The binder covers a largely helical face of the HigA family addiction module antidote protein from Desulfovibrionaceae, where nonpolar side chains lie beside acidic ones and exposed loop backbone.

Target sequence: MADFTPIHPGEVLLKDFIEPLEVSHDKLAADLCTSEQHMGEIITGNRSITVETAMRLASFFGTSPQFWLNMQHQYDLVVFQKNNGGNGC

Starting binder: SEIEEKIKELKELIEKAEKKFPGKELSEKAKKIIKIAEHVVENFKKRDPDPEYFLMVLEELIQALKKILQQ

The two are predicted to dock like this:
Amino acid sequence: MADFTPIHPGEVLLKDFIEPLEVSHDKLAADLCTSEQHMGEIITGNRSITVETAMRLASFFGTSPQFWLNMQHQYDLVVFQKNNGGNGC
Amino acid sequence: SEIEEKIKELKELIEKAEKKFPGKELSEKAKKIIKIAEHVVENFKKRDPDPEYFLMVLEELIQALKKILQQ
Repeated sequence: MADFTPIHPGEVLLKDFIEPLEVSHDKLAADLCTSEQHMGEIITGNRSITVETAMRLASFFGTSPQFWLNMQHQYDLVVFQKNNGGNGC
Repeated sequence: SEIEEKIKELKELIEKAEKKFPGKELSEKAKKIIKIAEHVVENFKKRDPDPEYFLMVLEELIQALKKILQQ
């Protein structure tokens, strides 16, 4: 049985963008106009990607900002569904 | 499967981009996208992702590579 653990977009950011490109965390935090702590919270899944962060990630990596927002939206949807069991009112 | 079809398409686009631009005539953003796409093709499925999530990642990279190849 495949267990679909929802993947936070911060994990995608870390594993598929930062690590392959060997981007330093301090350089990226500076380009996002944020602290390394704030960025670390995104990467560990403890903070949502906002519109501002999505725009800056898109500019830095060459993606669309909608990509990051859509991933955050899908993550939130899946987490809500798992927590509420669908029809769990 | 749709995921397997997208992976195949992405692999083909990576190959086309590498053949059309052998060496150093790509923008820095284009170089980043190619490297990200290569990594995703080899590694993302191993993390057992939500299929919808995987398709979002694959489709973004496919569209980015198509734009690079239009240059």

Every structure and verdict here comes from a model's prediction, and none from an experiment.

The binder's second helix lies along the target's Asp16, Phe17, Pro20 and Leu21, its third helix meets the target's Phe67 and Met71, and the loop between them reaches the target's Glu11. Each variant edits the incumbent, the best binder so far.

## Variant 1

Problem: What happens with K32L and K35V in helix 2, plus V57I and E60H in helix 3?

Solution: The set is predicted to be tolerated, and the incumbent stays. Binder Leu32 gives up a hydrogen bond to the target's Phe60 backbone but touches Phe61, while Val35 adds the target's Pro20 and Ile57 its Met71. His60 loses the glutamate's hydrogen bonds to target Ser64. Extra packing may offset the lost polar bonds.

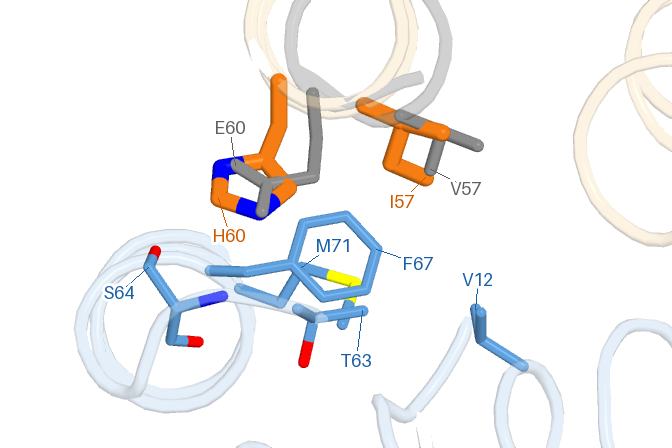
E60H and V57I near target Ser64, Phe67 and Met71, with old side chains gray, new ones orange and target residues blue. Dashes in these pictures mark polar contacts in a single prediction; the text counts only contacts that most of the models share.

## Variant 2

Problem: How does the binder fare with I36V in helix 2 and D50P in the loop?

Solution: It comes out ahead in the prediction and becomes the incumbent. The smaller Val36 still rests on the target's Phe17 and Leu21 and adds Asp16. Position 50 trades a hydrogen bond to target Gln74 for packing against Phe4 and Ile7. Proline may also stiffen the loop, though neither edit can be credited alone.

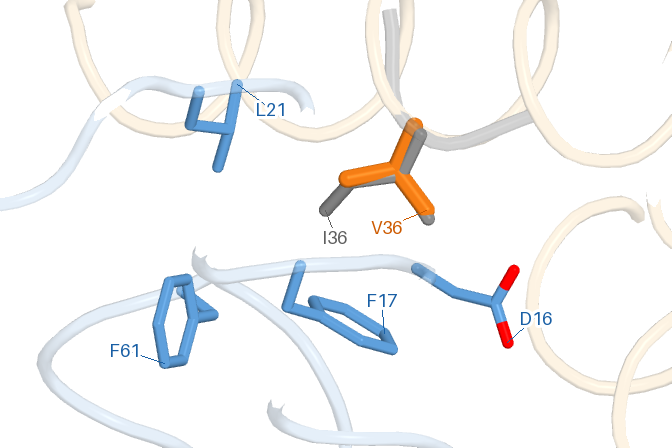
I36V beside target Asp16, Phe17 and Leu21.

## Variant 3

Problem: What do I33A and K35R do in helix 2?

Solution: The pair is predicted to be damaging and is dropped. Binder Ile33 lay against the target's Gly62, whereas alanine only grazes Phe61. Arg35 meets target Leu21 just as lysine did, so lost nonpolar bulk at 33 is the likelier cause.

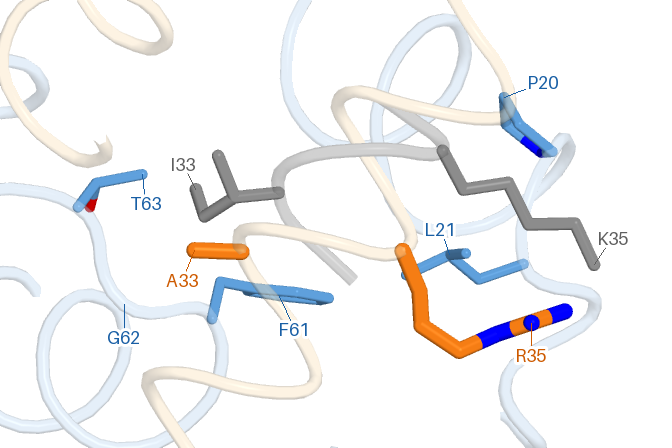
I33A and K35R near target Leu21, Phe61 and Gly62.

## Variant 4

Problem: Does anything shift with K29R in helix 2 and P50N in the loop?

Solution: The prediction is about level, so the incumbent stands. Arg29 touches the target's Ser59 and Gly62 without lysine's backbone hydrogen bond. Asn50 loses target Phe4 and hardly reaches Ile7. The contacts do not explain why these losses cost so little.

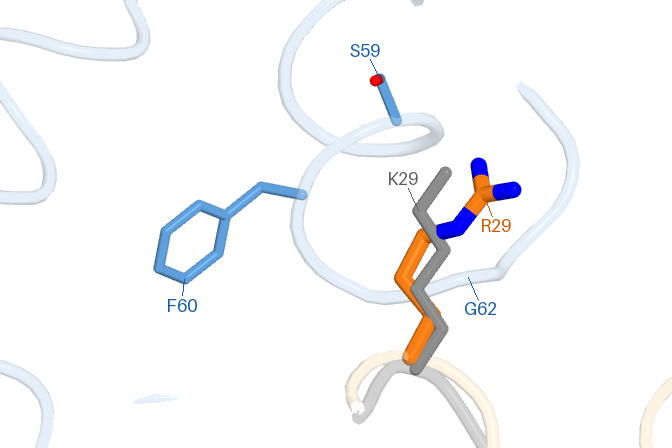
K29R beside target Ser59 and Gly62.

## Variant 5

Problem: What follows from K35R in helix 2, R47M in the loop, and V57A and E60D in helix 3?

Solution: This variant falls far behind in the prediction and is discarded. Binder Arg47 formed salt bridges with the target's Glu11 and Asp16, while neutral methionine finds no lasting contact. Ala57 offers target Phe67 less surface, and the shorter Asp60 keeps its bonds to Ser64 but loses Thr63. Arg35 gains a hydrogen bond to the target's Pro20 backbone. The missing charge pairs are a plausible, unisolated cause.

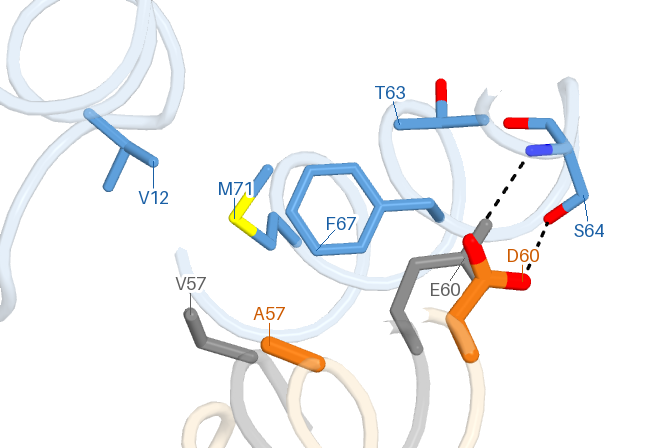
E60D and V57A near target Thr63, Ser64 and Phe67.

## Variant 6

Problem: What does K35Y do alone in helix 2?

Solution: Tyrosine is predicted to be tolerated, with no change of incumbent. The ring keeps lysine's contact with target Leu21 and adds Pro20, but binder Val36 and His39 lose touch with the target's Asp16. Gain and loss may cancel.

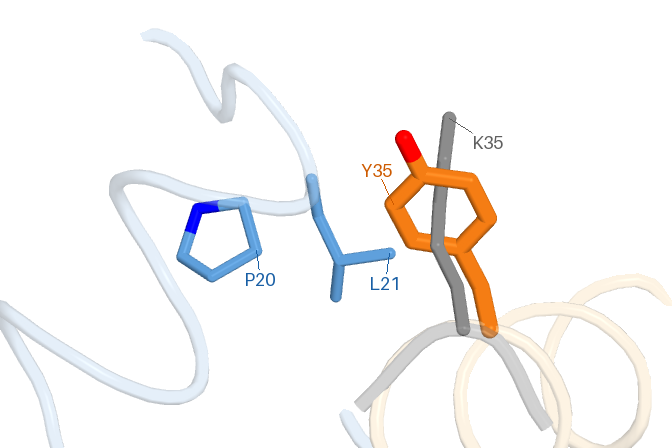
K35Y beside target Pro20 and Leu21.

## Variant 7

Problem: How do K29Y in helix 2 and E52S in helix 3 compare with the incumbent?

Solution: They come out behind in the prediction and are not kept. Tyr29 preserves the hydrogen bond to the target's Ser59 backbone and adds Phe60, while position 52 only skims the target before and after. Elsewhere, binder Arg47 loses its salt bridge to target Glu11, and His39 its hydrogen bond to Asp16, which may matter more.

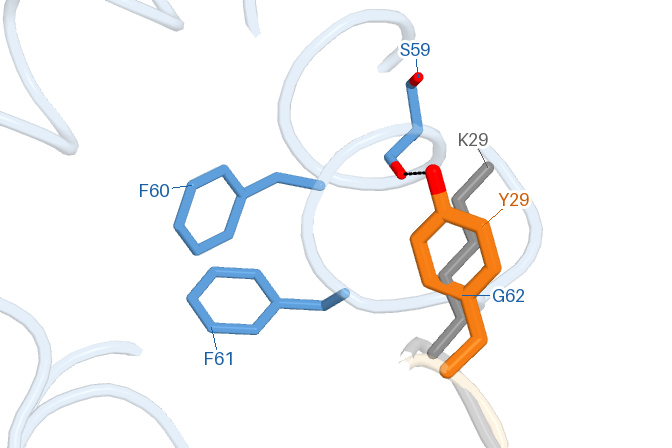
K29Y near target Ser59, Phe60 and Gly62.

## Variant 8

Problem: What about K29R and H39F in helix 2, R47F in the loop and E60P in helix 3?

Solution: The combination is predicted to be severely damaging and is rejected. The binder cannot be placed reliably, so its new contacts are unknown. Phenylalanine cannot reproduce His39's hydrogen bonds to the target's Lys15 and Asp16, or Arg47's salt bridges. Proline at 60 removes the side chain that bonded to target Ser64 and may distort the helix.

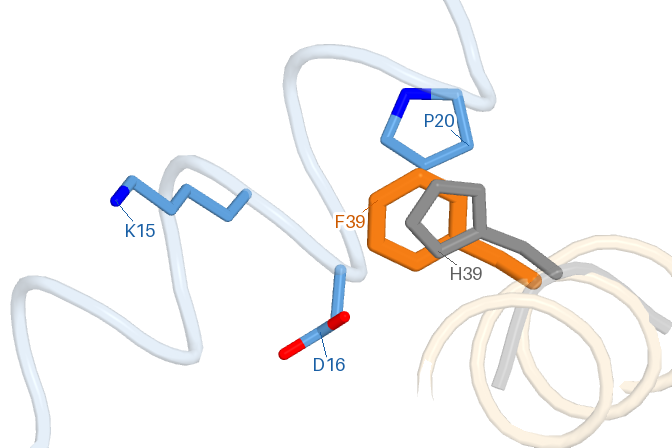
H39F, laid onto the earlier design's pose, near target Lys15, Asp16 and Pro20.

## Variant 9

Problem: What is the effect of P49L in the loop?

Solution: Leucine is predicted to be advantageous, making this the new incumbent. Proline only brushed the target's Ile7, whereas the longer leucine packs against it, a likely source of the gain. Binder Ile33 also picks up target Phe61 and Val57 picks up Val12, although Lys29 loses its hydrogen bond.

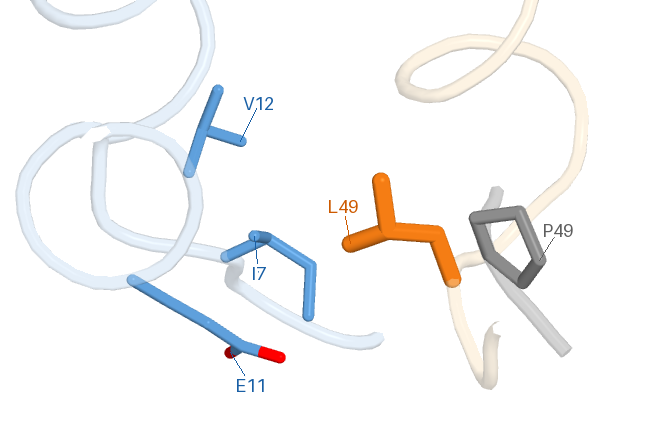
P49L near target Ile7, Glu11 and Val12.

## Variant 10

Problem: Where does K29R in helix 2, paired with P50I in the loop, leave the design?

Solution: It trails in the prediction, so both edits are dropped. Arg29 keeps the target's Gly62 but loses Ser59, and Ile50 scarcely reaches the target's Ile7, where proline sat snugly. K29R was tolerated beside Asn50, so the branched isoleucine may suit this loop poorly, though the incumbent has since changed.

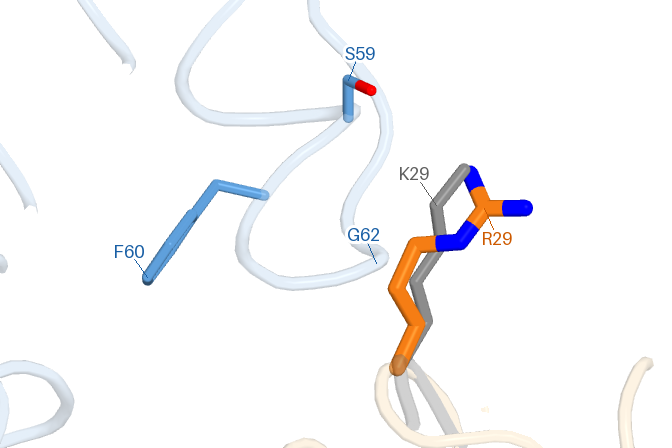
K29R with target Ser59, Phe60 and Gly62.

## Variant 11

Problem: What does V57I do by itself in helix 3?

Solution: The predicted outcome is essentially unchanged, and the incumbent remains. Both side chains touch the target's Val12 and Phe67. This nonpolar site seems to have room for the extra carbon without rewarding it.

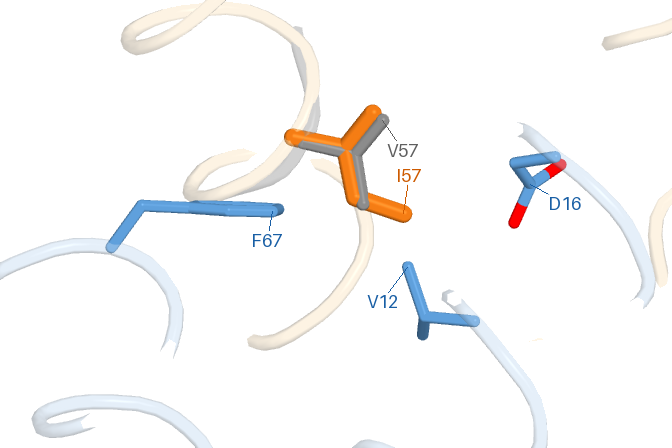
V57I near target Val12 and Phe67.

## Variant 12

Problem: How does helix 3 take M56I and E60F?

Solution: The pair comes out far behind in the prediction and is abandoned. Ile56 keeps methionine's contacts with the target's Asn70 and Met71 and adds Phe67. Phe60 on the binder still touches target Thr63 and Phe67 but cannot hydrogen-bond to Ser64. The variant with histidine lost those bonds too and held level, so a larger, nonpolar ring or the edit at 56 may contribute.

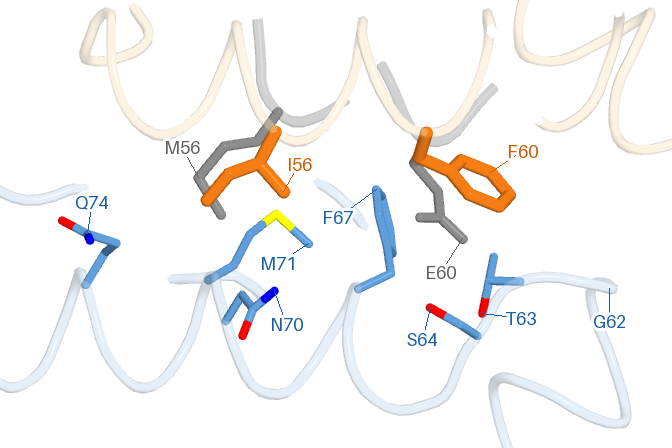
E60F and M56I near target Ser64, Phe67, Asn70 and Met71.

## Variant 13

Problem: What results from I33L in helix 2 and L49F in the loop?

Solution: Together they are predicted to be damaging, and the incumbent is retained. Leu33 matches isoleucine's contacts with target Phe61 and Gly62. Phe49 spreads beyond the target's Ile7 onto Glu11 and Val12, while binder Arg47 loses its Glu11 salt bridge and Lys15 contact. The ring may be crowding the arginine out.

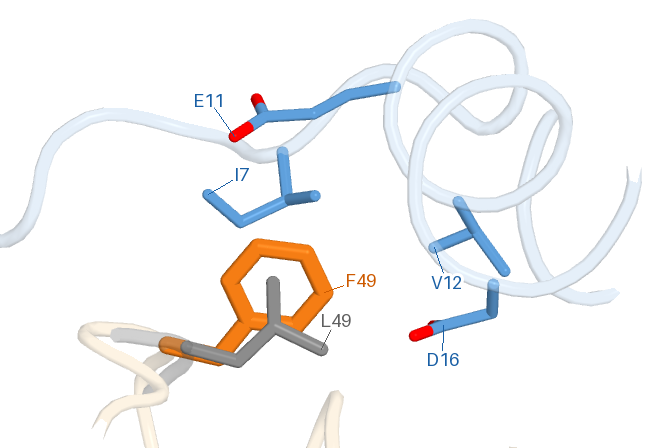
L49F near target Ile7, Glu11 and Val12.

## Variant 14

Problem: What changes with K32R and V40F in helix 2, plus Q63S and L65M in helix 3?

Solution: All four together are predicted to be tolerated, but are not adopted. Arg32 keeps lysine's packing and its hydrogen bond to the target's Phe60 backbone, though it nears the like-charged target Lys27. Phe40 rests on target Asp16, which valine only skimmed. Binder positions 63 and 65 make no lasting target contact either way.

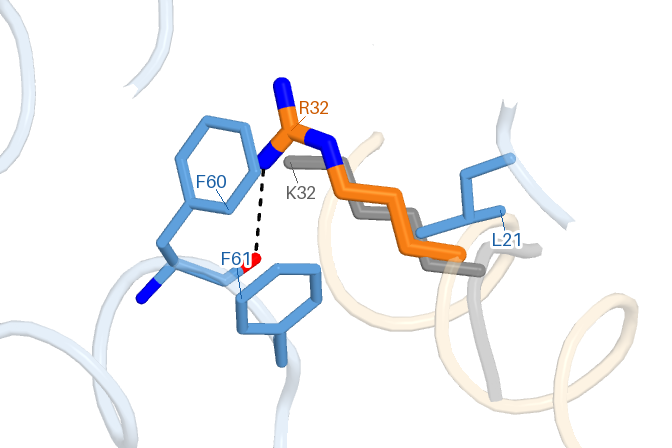
K32R beside target Leu21 and Phe60.

## Variant 15

Problem: How do K29P and I33L in helix 2 fare with Y53L and V57I in helix 3?

Solution: The prediction puts this set ahead, and it becomes the incumbent. Leu53 keeps tyrosine's contacts with target Ile7 and Met71 and swaps polar Gln74 for Val12, which Ile57 also touches along with Phe67. Pro29 only grazes the target's Ser59 to Gly62 stretch, and Leu33 keeps Gly62 but loses Phe61. A better nonpolar fit around target Val12 is plausible. V57I alone was neutral, and the other edits are not isolated.

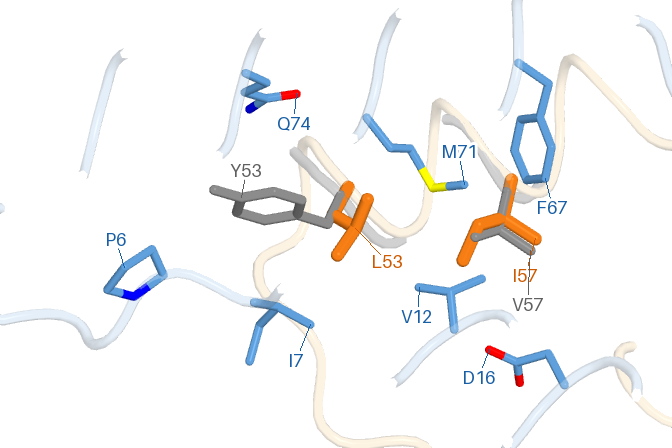
Y53L and V57I near target Ile7, Val12, Phe67 and Met71.

## Variant 16

Problem: What does M56Q do in helix 3?

Solution: Glutamine draws level in the prediction, so methionine stays. Packing against the target's Asn70 and Met71 gives way to a hydrogen bond with its Gln74, apparently an even trade.

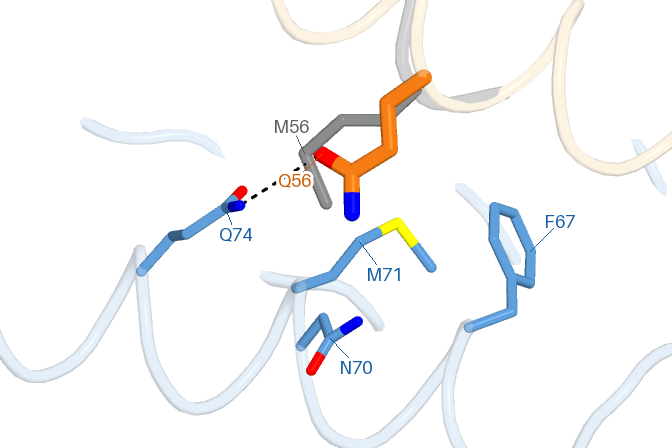
M56Q near target Asn70, Met71 and Gln74.

## The resulting binder

The best design overall is variant 15, carrying K29P, I33L, I36V, P49L, D50P, Y53L and V57I. It comes out far ahead of the start in the prediction, with a confidently modelled interface.

Final binder: SEIEEKIKELKELIEKAEKKFPGKELSEPAKKLIKVAEHVVENFKKRDLPPELFLMILEELIQALKKILQQ

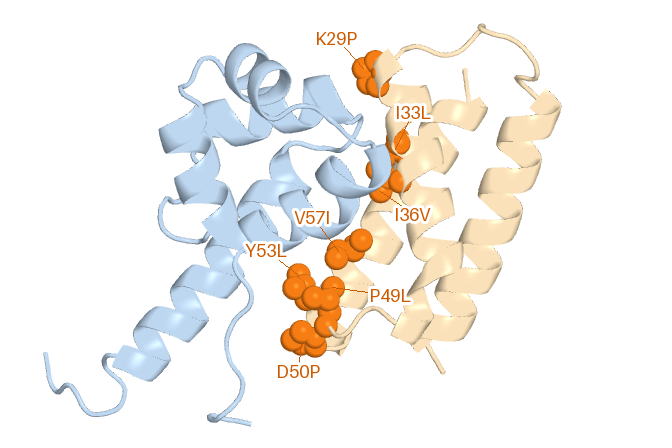
The final complex, with the target pale blue, the binder pale orange and side chains that differ from the start as orange spheres.

## What the target wants

The predictions favor moderately sized nonpolar side chains over the target's Ile7, Val12, Phe67 and Met71, supplied by binder Leu49, Pro50, Leu53 and valine or isoleucine at 57. Along helix 2, they favor Val36 against the target's Phe17 and Leu21, and leucine or isoleucine at 33 over its Gly62.

Among polar contacts, the case is strongest for binder Arg47 pairing with target Glu11 and Asp16, since every variant that replaces it or breaks its Glu11 bridge falls behind. Binder Glu60 suits the target's Ser64 and Lys32 suits its Phe60 backbone, although one variant replaces both without a predicted penalty. Binder position 35 accepts lysine or tyrosine, and 56 methionine or glutamine.

The choices to avoid, each seen only alongside other edits, are an uncharged residue at binder position 47, phenylalanine at 49, isoleucine at 50, alanine at 33 or 57, and proline, phenylalanine or aspartate at 60.